The surface that this nanobody covers is built mostly from helices, with nonpolar side chains lying among charged ones. It belongs to the MpsC domain-containing protein of a Na+-translocating membrane potential-generating system from Bacillales. All structures and binding effects described here are inferred by computation, and none has been measured.

The target sequence is: MTRIVHTFNNLVRDVRKKHVGKGPDQITTRFVGSWAVCEMKGNMTSVEKFAIRNDEGKRIVRELRTTFVKEIYKESQIRSEIENVVDAKLITLFCDFDVELDIAVTVYVFDRPLGLDGDT

The starting nanobody (VHH) is: EVQLVESGGGLVQAGGFLRLSCELRGSTSSIYIIAWFRQAPGKEREFVAGMFGDVKIFEFVKGRFTISRDNAKSTVYLQMSSLKPEDTAIYFCARIPGVFLFLDPSAYDYWGRGTQVTVSS

A model of the two together, with the target as the first chain:
Amino acid sequence: MTRIVHTFNNLVRDVRKKHVGKGPDQITTRFVGSWAVCEMKGNMTSVEKFAIRNDEGKRIVRELRTTFVKEIYKESQIRSEIENVVDAKLITLFCDFDVELDIAVTVYVFDRPLGLDGDT
Amino acid sequence: EVQLVESGGGLVQAGGFLRLSCELRGSTSSIYIIAWFRQAPGKEREFVAGMFGDVKIFEFVKGRFTISRDNAKSTVYLQMSSLKPEDTAIYFCARIPGVFLFLDPSAYDYWGRGTQVTVSS
């Protein structure tokens, strides 16, 4: 159970290291029924911190961050890796990014209860 | 092998229009930014505009340039309007396999050969 959360968080972190250049400073995942709720803090690169000096940059960074999450799980290899960790099929996800607080949240919705409630 | 092929450059009078094309060939991933940079004589390459999915990114040319994508042709277009002599530069298409280092030219792993845009007074 604890090993599954660790493996899940490593996958989430590694995807960001590969495609963004850094992973989050902190990542916390909770499993609730068929959901995985993943909170990430300290995500932003120095380029992004520079970009958010104005409202247009804030909009762009938020859109890039949310679009990235939705697009990355269309890649069959990446989708399969996350599904194998929890032994379930990913149906959909919901995500948002707060540029002011540097907090990202993704809720993964799977096709069955995961049996992982209470592990964090 | 990934290849970027620019076209559409040329000589145009001030106030005129051009459409640049950047065709991406050989990519095996959908997670990348395609961006246009420009380099005027004696200056550093500077970011102009880019796309990730449907997200459009502009730095210096807001309101005068439009970027768009034709996924069927794997092509990104830069529609340039109200051109000024200071837009004169070599325009390069480039790709980065991530999404968040788009302003840093050294983060781009593939570059086209460039297409010259010359705007006369």

Residues are numbered sequentially along each chain, not by an antibody scheme. At the outset, the binder's CDR1 places S30 and I31 near target E75. Its CDR2 lays F52, V55 and I57 along the target helix that includes I60, L64 and F68, while V99 and F100 of CDR3 reach target H19 and V20, respectively. Each mutant is made from, and compared with, the working design, meaning the best one so far.

The mutant carrying S30D and I31F in CDR1 is expected to be a weaker binder. In the working design, S30 hydrogen-bonds to target E75, and I31 nestles among target H19, F68, E71, I72 and E75. The mutant cannot be placed reliably on the target, so its contacts are unknown. Aspartate may be repelled by E75, or phenylalanine may be too bulky, and the pair does not separate these possibilities. Both mutations are dropped.

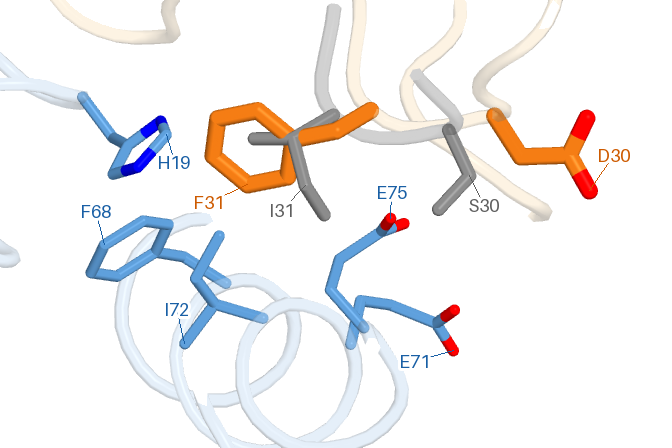
S30D and I31F near target H19, F68, E71, I72 and E75, with old side chains in gray, new ones in orange and target residues in blue. The close-ups each come from a single predicted structure, whose polar contacts are dashed; the text counts only contacts that most of the models share.

I31D, made on its own, is predicted to weaken binding. No dependable bound structure emerges. A carboxylate here would give up isoleucine's hydrophobic contact with target F68 and I72 and bring negative charge toward E71 and E75, a plausible double penalty. I31 stays.

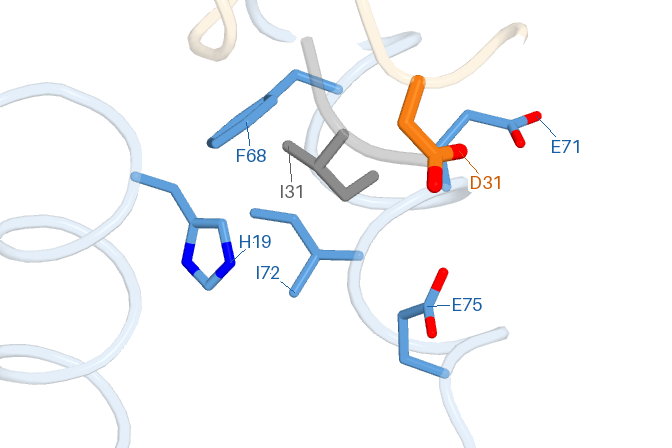
I31D beside target H19, F68, E71, I72 and E75.

With F102W in CDR3, predicted binding is improved. The phenylalanine only grazes target L64, whereas tryptophan rests against A51, I60 and L64. The larger indole ring appears to span a nonpolar patch that the phenyl ring could hardly reach. W102 enters the working design.

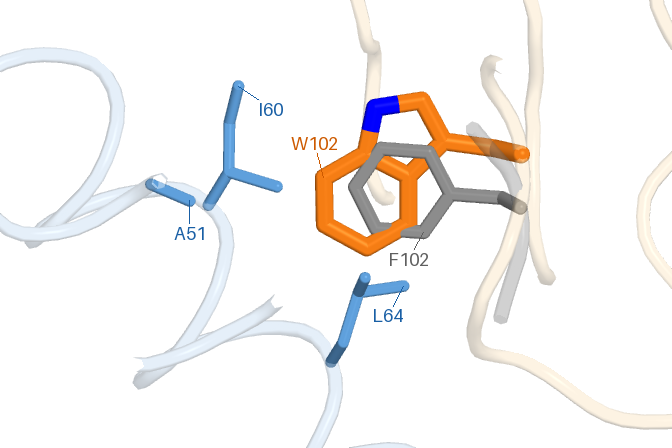
F102W with target A51, I60 and L64.

V55Y in CDR2 is expected to reduce affinity sharply. Valine lies against E63, L64 and T67 on the target helix, and with tyrosine the model finds no convincing arrangement of the complex. A long, rigid ring probably cannot fit where a compact side chain already meets the surface. The mutation is set aside.

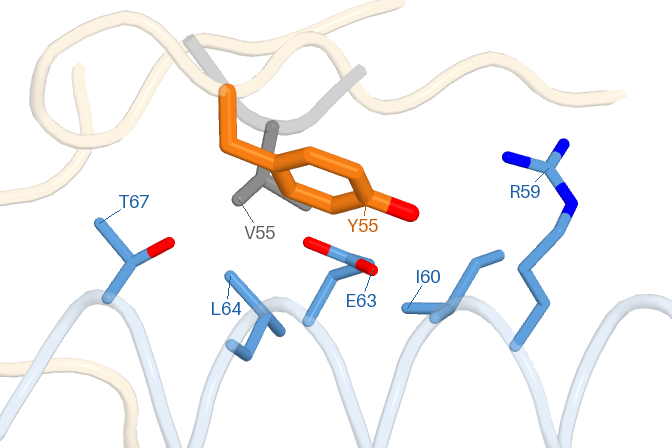
V55Y alongside target R59, I60, E63, L64 and T67.

Together, F52W and I57W are predicted to diminish binding greatly. Binder F52 normally covers target L64, T67, F68 and E71, and I57 meets I60 and L64. The mutant's position on the target is uncertain. Enlarging two residues that already press on the same helix may crowd it, though either change could be responsible. Neither is kept.

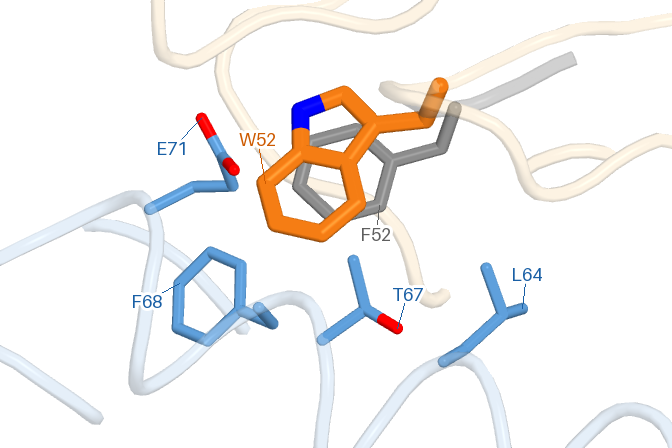
F52W near target L64, T67, F68 and E71.

The combination of F52Y and F100V is expected to be a much weaker binder. It alters both the ring at binder position 52 and the one at 100, which contacts target V20, E48, L64 and R65. No trustworthy complex is obtained. Tyrosine may push a hydroxyl into a place with no partner for it, and valine may leave a cavity, but their shares of the loss are unknown. Both phenylalanines remain.

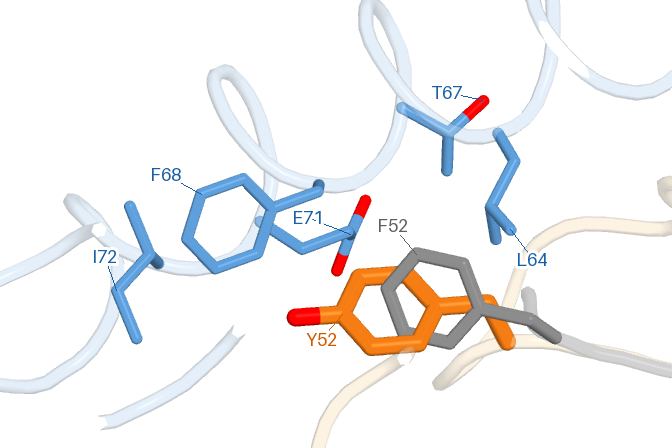
F52Y among target L64, T67, F68, E71 and I72.

V55I is predicted to strengthen binding. Isoleucine meets the same target residues as valine, E63, L64 and T67. Its extra carbon probably fills the space more snugly while preserving the branched shape, in contrast to tyrosine. Elsewhere, a hydrogen bond from binder S30 to target E75 and the contact of binder W102 with target I60 disappear, so an overall gain need not preserve every interaction. I55 is carried forward.

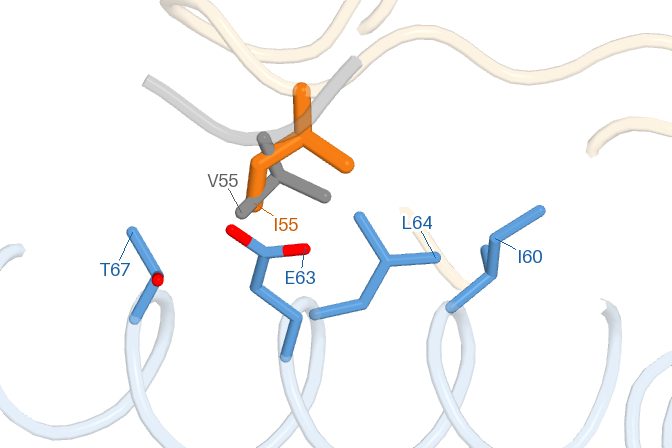
V55I against target I60, E63, L64 and T67.

G98Y in CDR3 is expected to enhance affinity. Glycine, having no side chain, makes only glancing contact with target H19, while tyrosine lies across K18, H19 and V20. Covering this previously little-used surface is the likely benefit. The hydrogen bond between binder S30 and target E75 also returns, although binder V99 loses contact with target F68. The working design takes Y98.

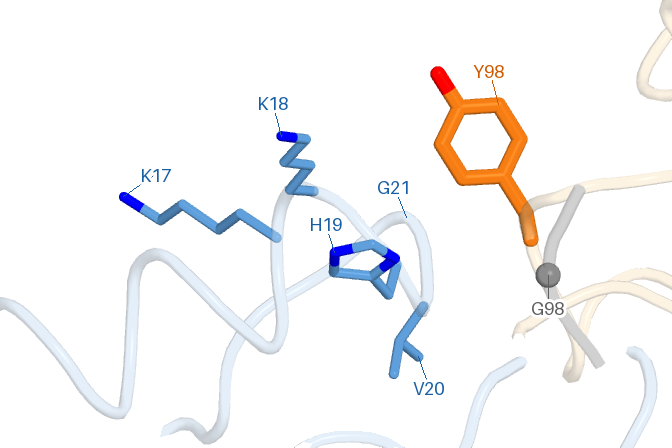
G98Y next to the target stretch from K17 to G21.

When Y98H is paired with F100K, predicted binding is greatly reduced. Beforehand, binder Y98 covers target K18, H19 and V20, and F100 sits among target V20, E48, L64, R65 and F68, with a backbone hydrogen bond to T45. Afterward, the binding mode is unresolved. Lysine would bring charge into a largely nonpolar site near R65, and histidine offers a smaller, more polar ring than tyrosine. Either could contribute, and both are discarded.

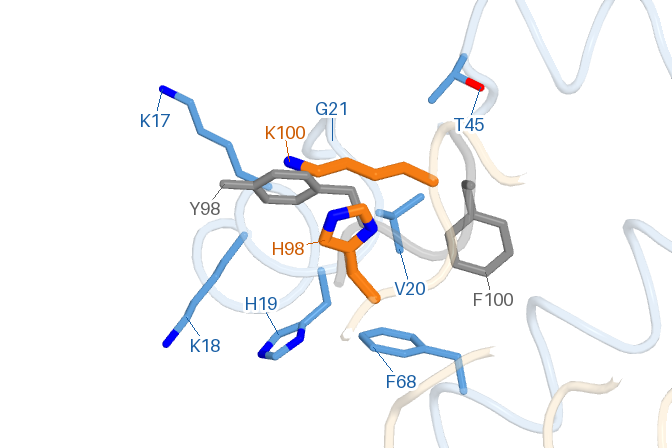
Y98H and F100K with target K18, H19, V20, T45 and F68.

The CDR3 mutations P97S and P105S are together predicted to boost binding. Binder residue 97 just brushes target H19 before and after, and 105 has no lasting contact in either form. Binder F52 loses its contact with target E71, Y98 loses target K18, and V99 gives up a backbone hydrogen bond to target H19. The contacts do not explain the gain. Removing the prolines might let the loop settle differently, but that is conjecture. Both serines are retained.

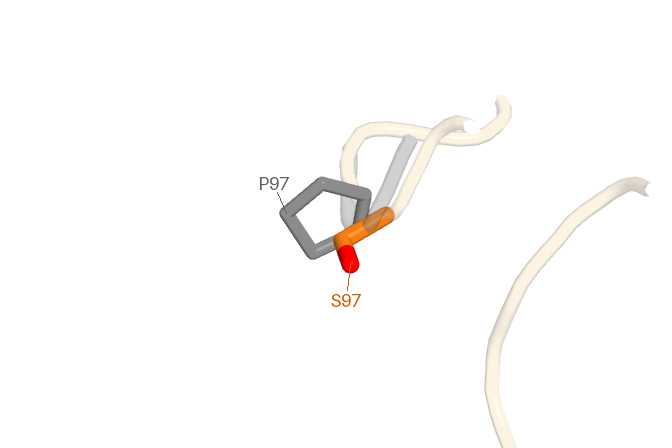
P97S, with no target residue near enough to be shown.

The I31S mutant is expected to be a weaker binder. Isoleucine at this stage contacts target F68, E71 and I72, whereas serine scarcely reaches I72 and E75. Because serine is uncharged, the result suggests that losing nonpolar bulk is costly in itself, which may also be part of the trouble with aspartate. The working design keeps I31.

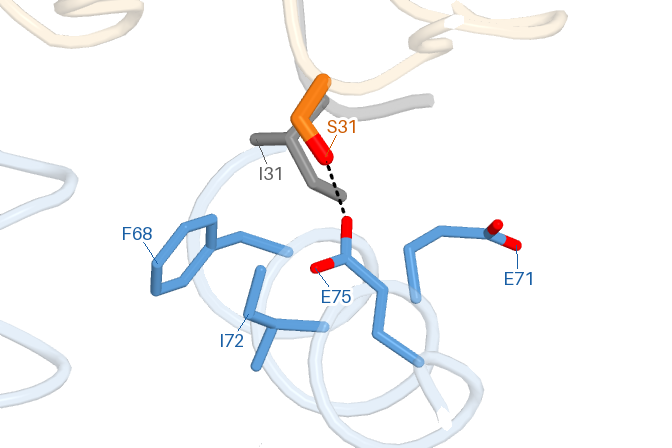
I31S near target F68, E71, I72 and E75.

G53A combined with Y98L is predicted to strengthen binding. In CDR2, the new alanine methyl touches target E71, where glycine had no stable contact. In CDR3, leucine maintains tyrosine's contacts with target H19 and V20, so an aromatic ring seems unnecessary there. The binder also recovers a backbone hydrogen bond from S30 to target E75, along with contacts from I31 to target H19 and F52 to target E71. The credit cannot be divided, and both mutations are adopted.

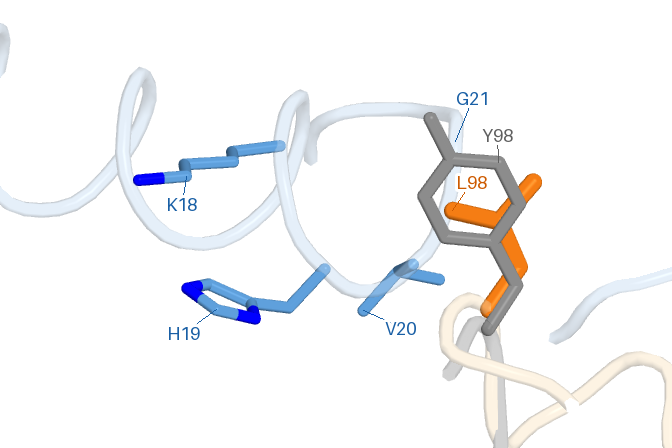
Y98L beside target K18, H19, V20 and G21.

A53G with D104I is expected to reduce affinity severely. The first mutation removes the methyl that meets target E71, and the second replaces a CDR3 aspartate that only skims target V47. The model gives no reliable placement for this mutant. Earlier designs formed a complex with G53, which casts suspicion on D104I, perhaps through an effect on loop shape, but that mutation is not tested alone. A53 and D104 stay.

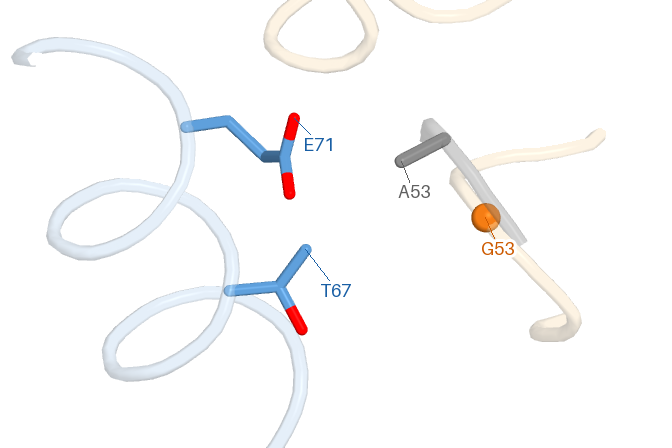
A53G with target T67 and E71.

For S97D together with L103I, predicted binding is reduced. Binder residue 97 remains at the fringe of target H19. Leucine 103 had rested on target V47 and F50, but isoleucine keeps only a faint contact with V47. Branching closer to the backbone may shorten its reach, although the new charge at 97 could also matter. The pair is not carried forward.

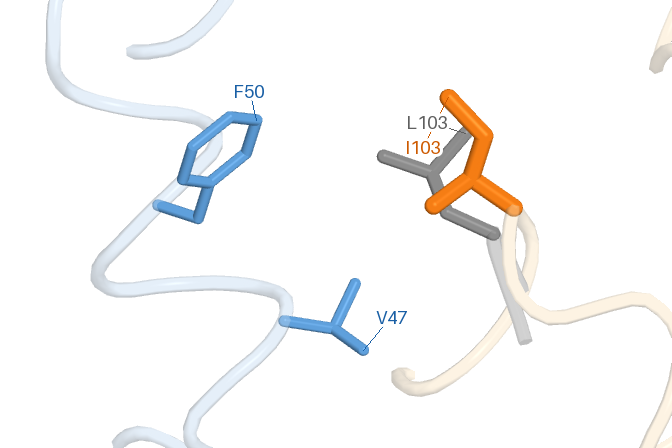
L103I near target V47 and F50.

S29R in CDR1 leaves predicted binding essentially unchanged. Serine is in marginal contact with target E75, and arginine ends up near the like-charged target K18 without forming a salt bridge to E75. Binder S30 loses its backbone hydrogen bond to E75, and F52 its contact with target E71. These changes have little net effect, perhaps because a flexible side chain at the rim is easily accommodated. S29 is kept.

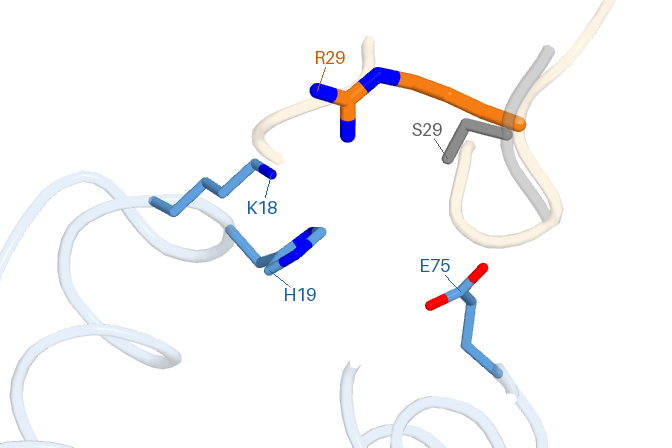
S29R among target K18, H19 and E75.

The mutant with I57T and L103F is expected to be a far weaker binder. Threonine loses the hold that isoleucine had on target I60 and L64, and phenylalanine contacts target V47 but no longer F50. Binder W102 regains target I60, yet I55 loses target L64, L98 loses target V20, and F100 loses its backbone hydrogen bond to target T45. The spread of losses suggests that the whole interface shifts, with neither mutation singled out. Both are rejected.

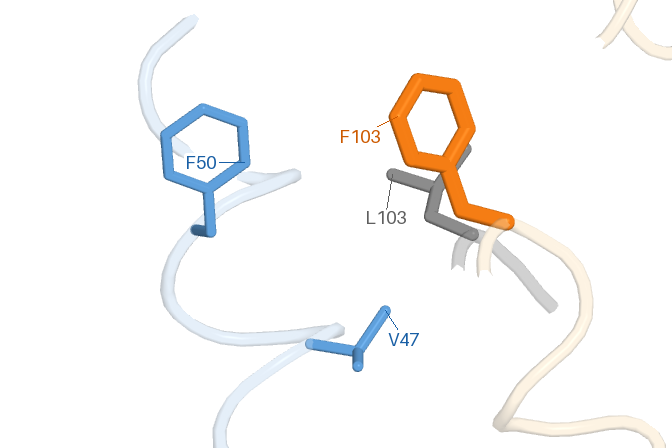
L103F beside target V47 and F50.

The best design overall carries G53A, V55I, P97S, G98L, F102W and P105S. It is expected to be a much stronger binder than the starting nanobody, and its interface is modelled with confidence.

Its sequence is: EVQLVESGGGLVQAGGFLRLSCELRGSTSSIYIIAWFRQAPGKEREFVAGMFADIKIFEFVKGRFTISRDNAKSTVYLQMSSLKPEDTAIYFCARISLVFLWLDSSAYDYWGRGTQVTVSS

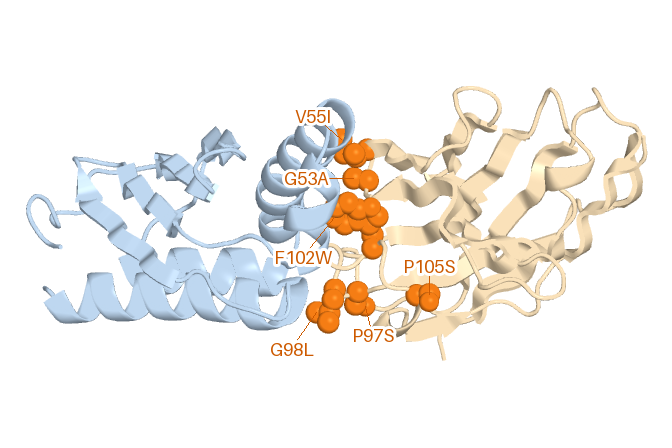
The whole final complex, with the target in pale blue, the binder in pale orange and the side chains that differ from the start as orange spheres.

For this target, the predictions favor a nonpolar binding face whose side chains are closely matched to the space available. Binder F52, I55 and I57 follow the target helix around L64, with A53 adding a small contact to target E71. In CDR3, F100 occupies the site bounded by target V20, L64, R65 and F68, and a large ring at 102 reaches target A51 and L64. Binder L101 and L103 cover target V47, with L103 extending to F50. Position 98 benefits from a substantial side chain, leucine or tyrosine, against target H19 and V20, and position 31 suits isoleucine against target F68 and I72. Polar contacts complete the modelled interface: binder S30 hydrogen-bonds to target E75, the F100 backbone to target T45, and binder E59 forms a salt bridge with target R53. Serines at 97 and 105 are favored as a pair, for reasons the contacts leave open.

The clearest things to avoid, by these predictions, are a small polar or acidic residue at binder position 31 and a bulky ring such as tyrosine at 55. Replacing F52, I57, F100, L103 or D104 also looks risky, although that evidence comes only from paired mutations. Added bulk is favored where a residue falls just short of the target, as at 98 and 102, while a position already in close contact, such as 55, appears to accept only a small increase.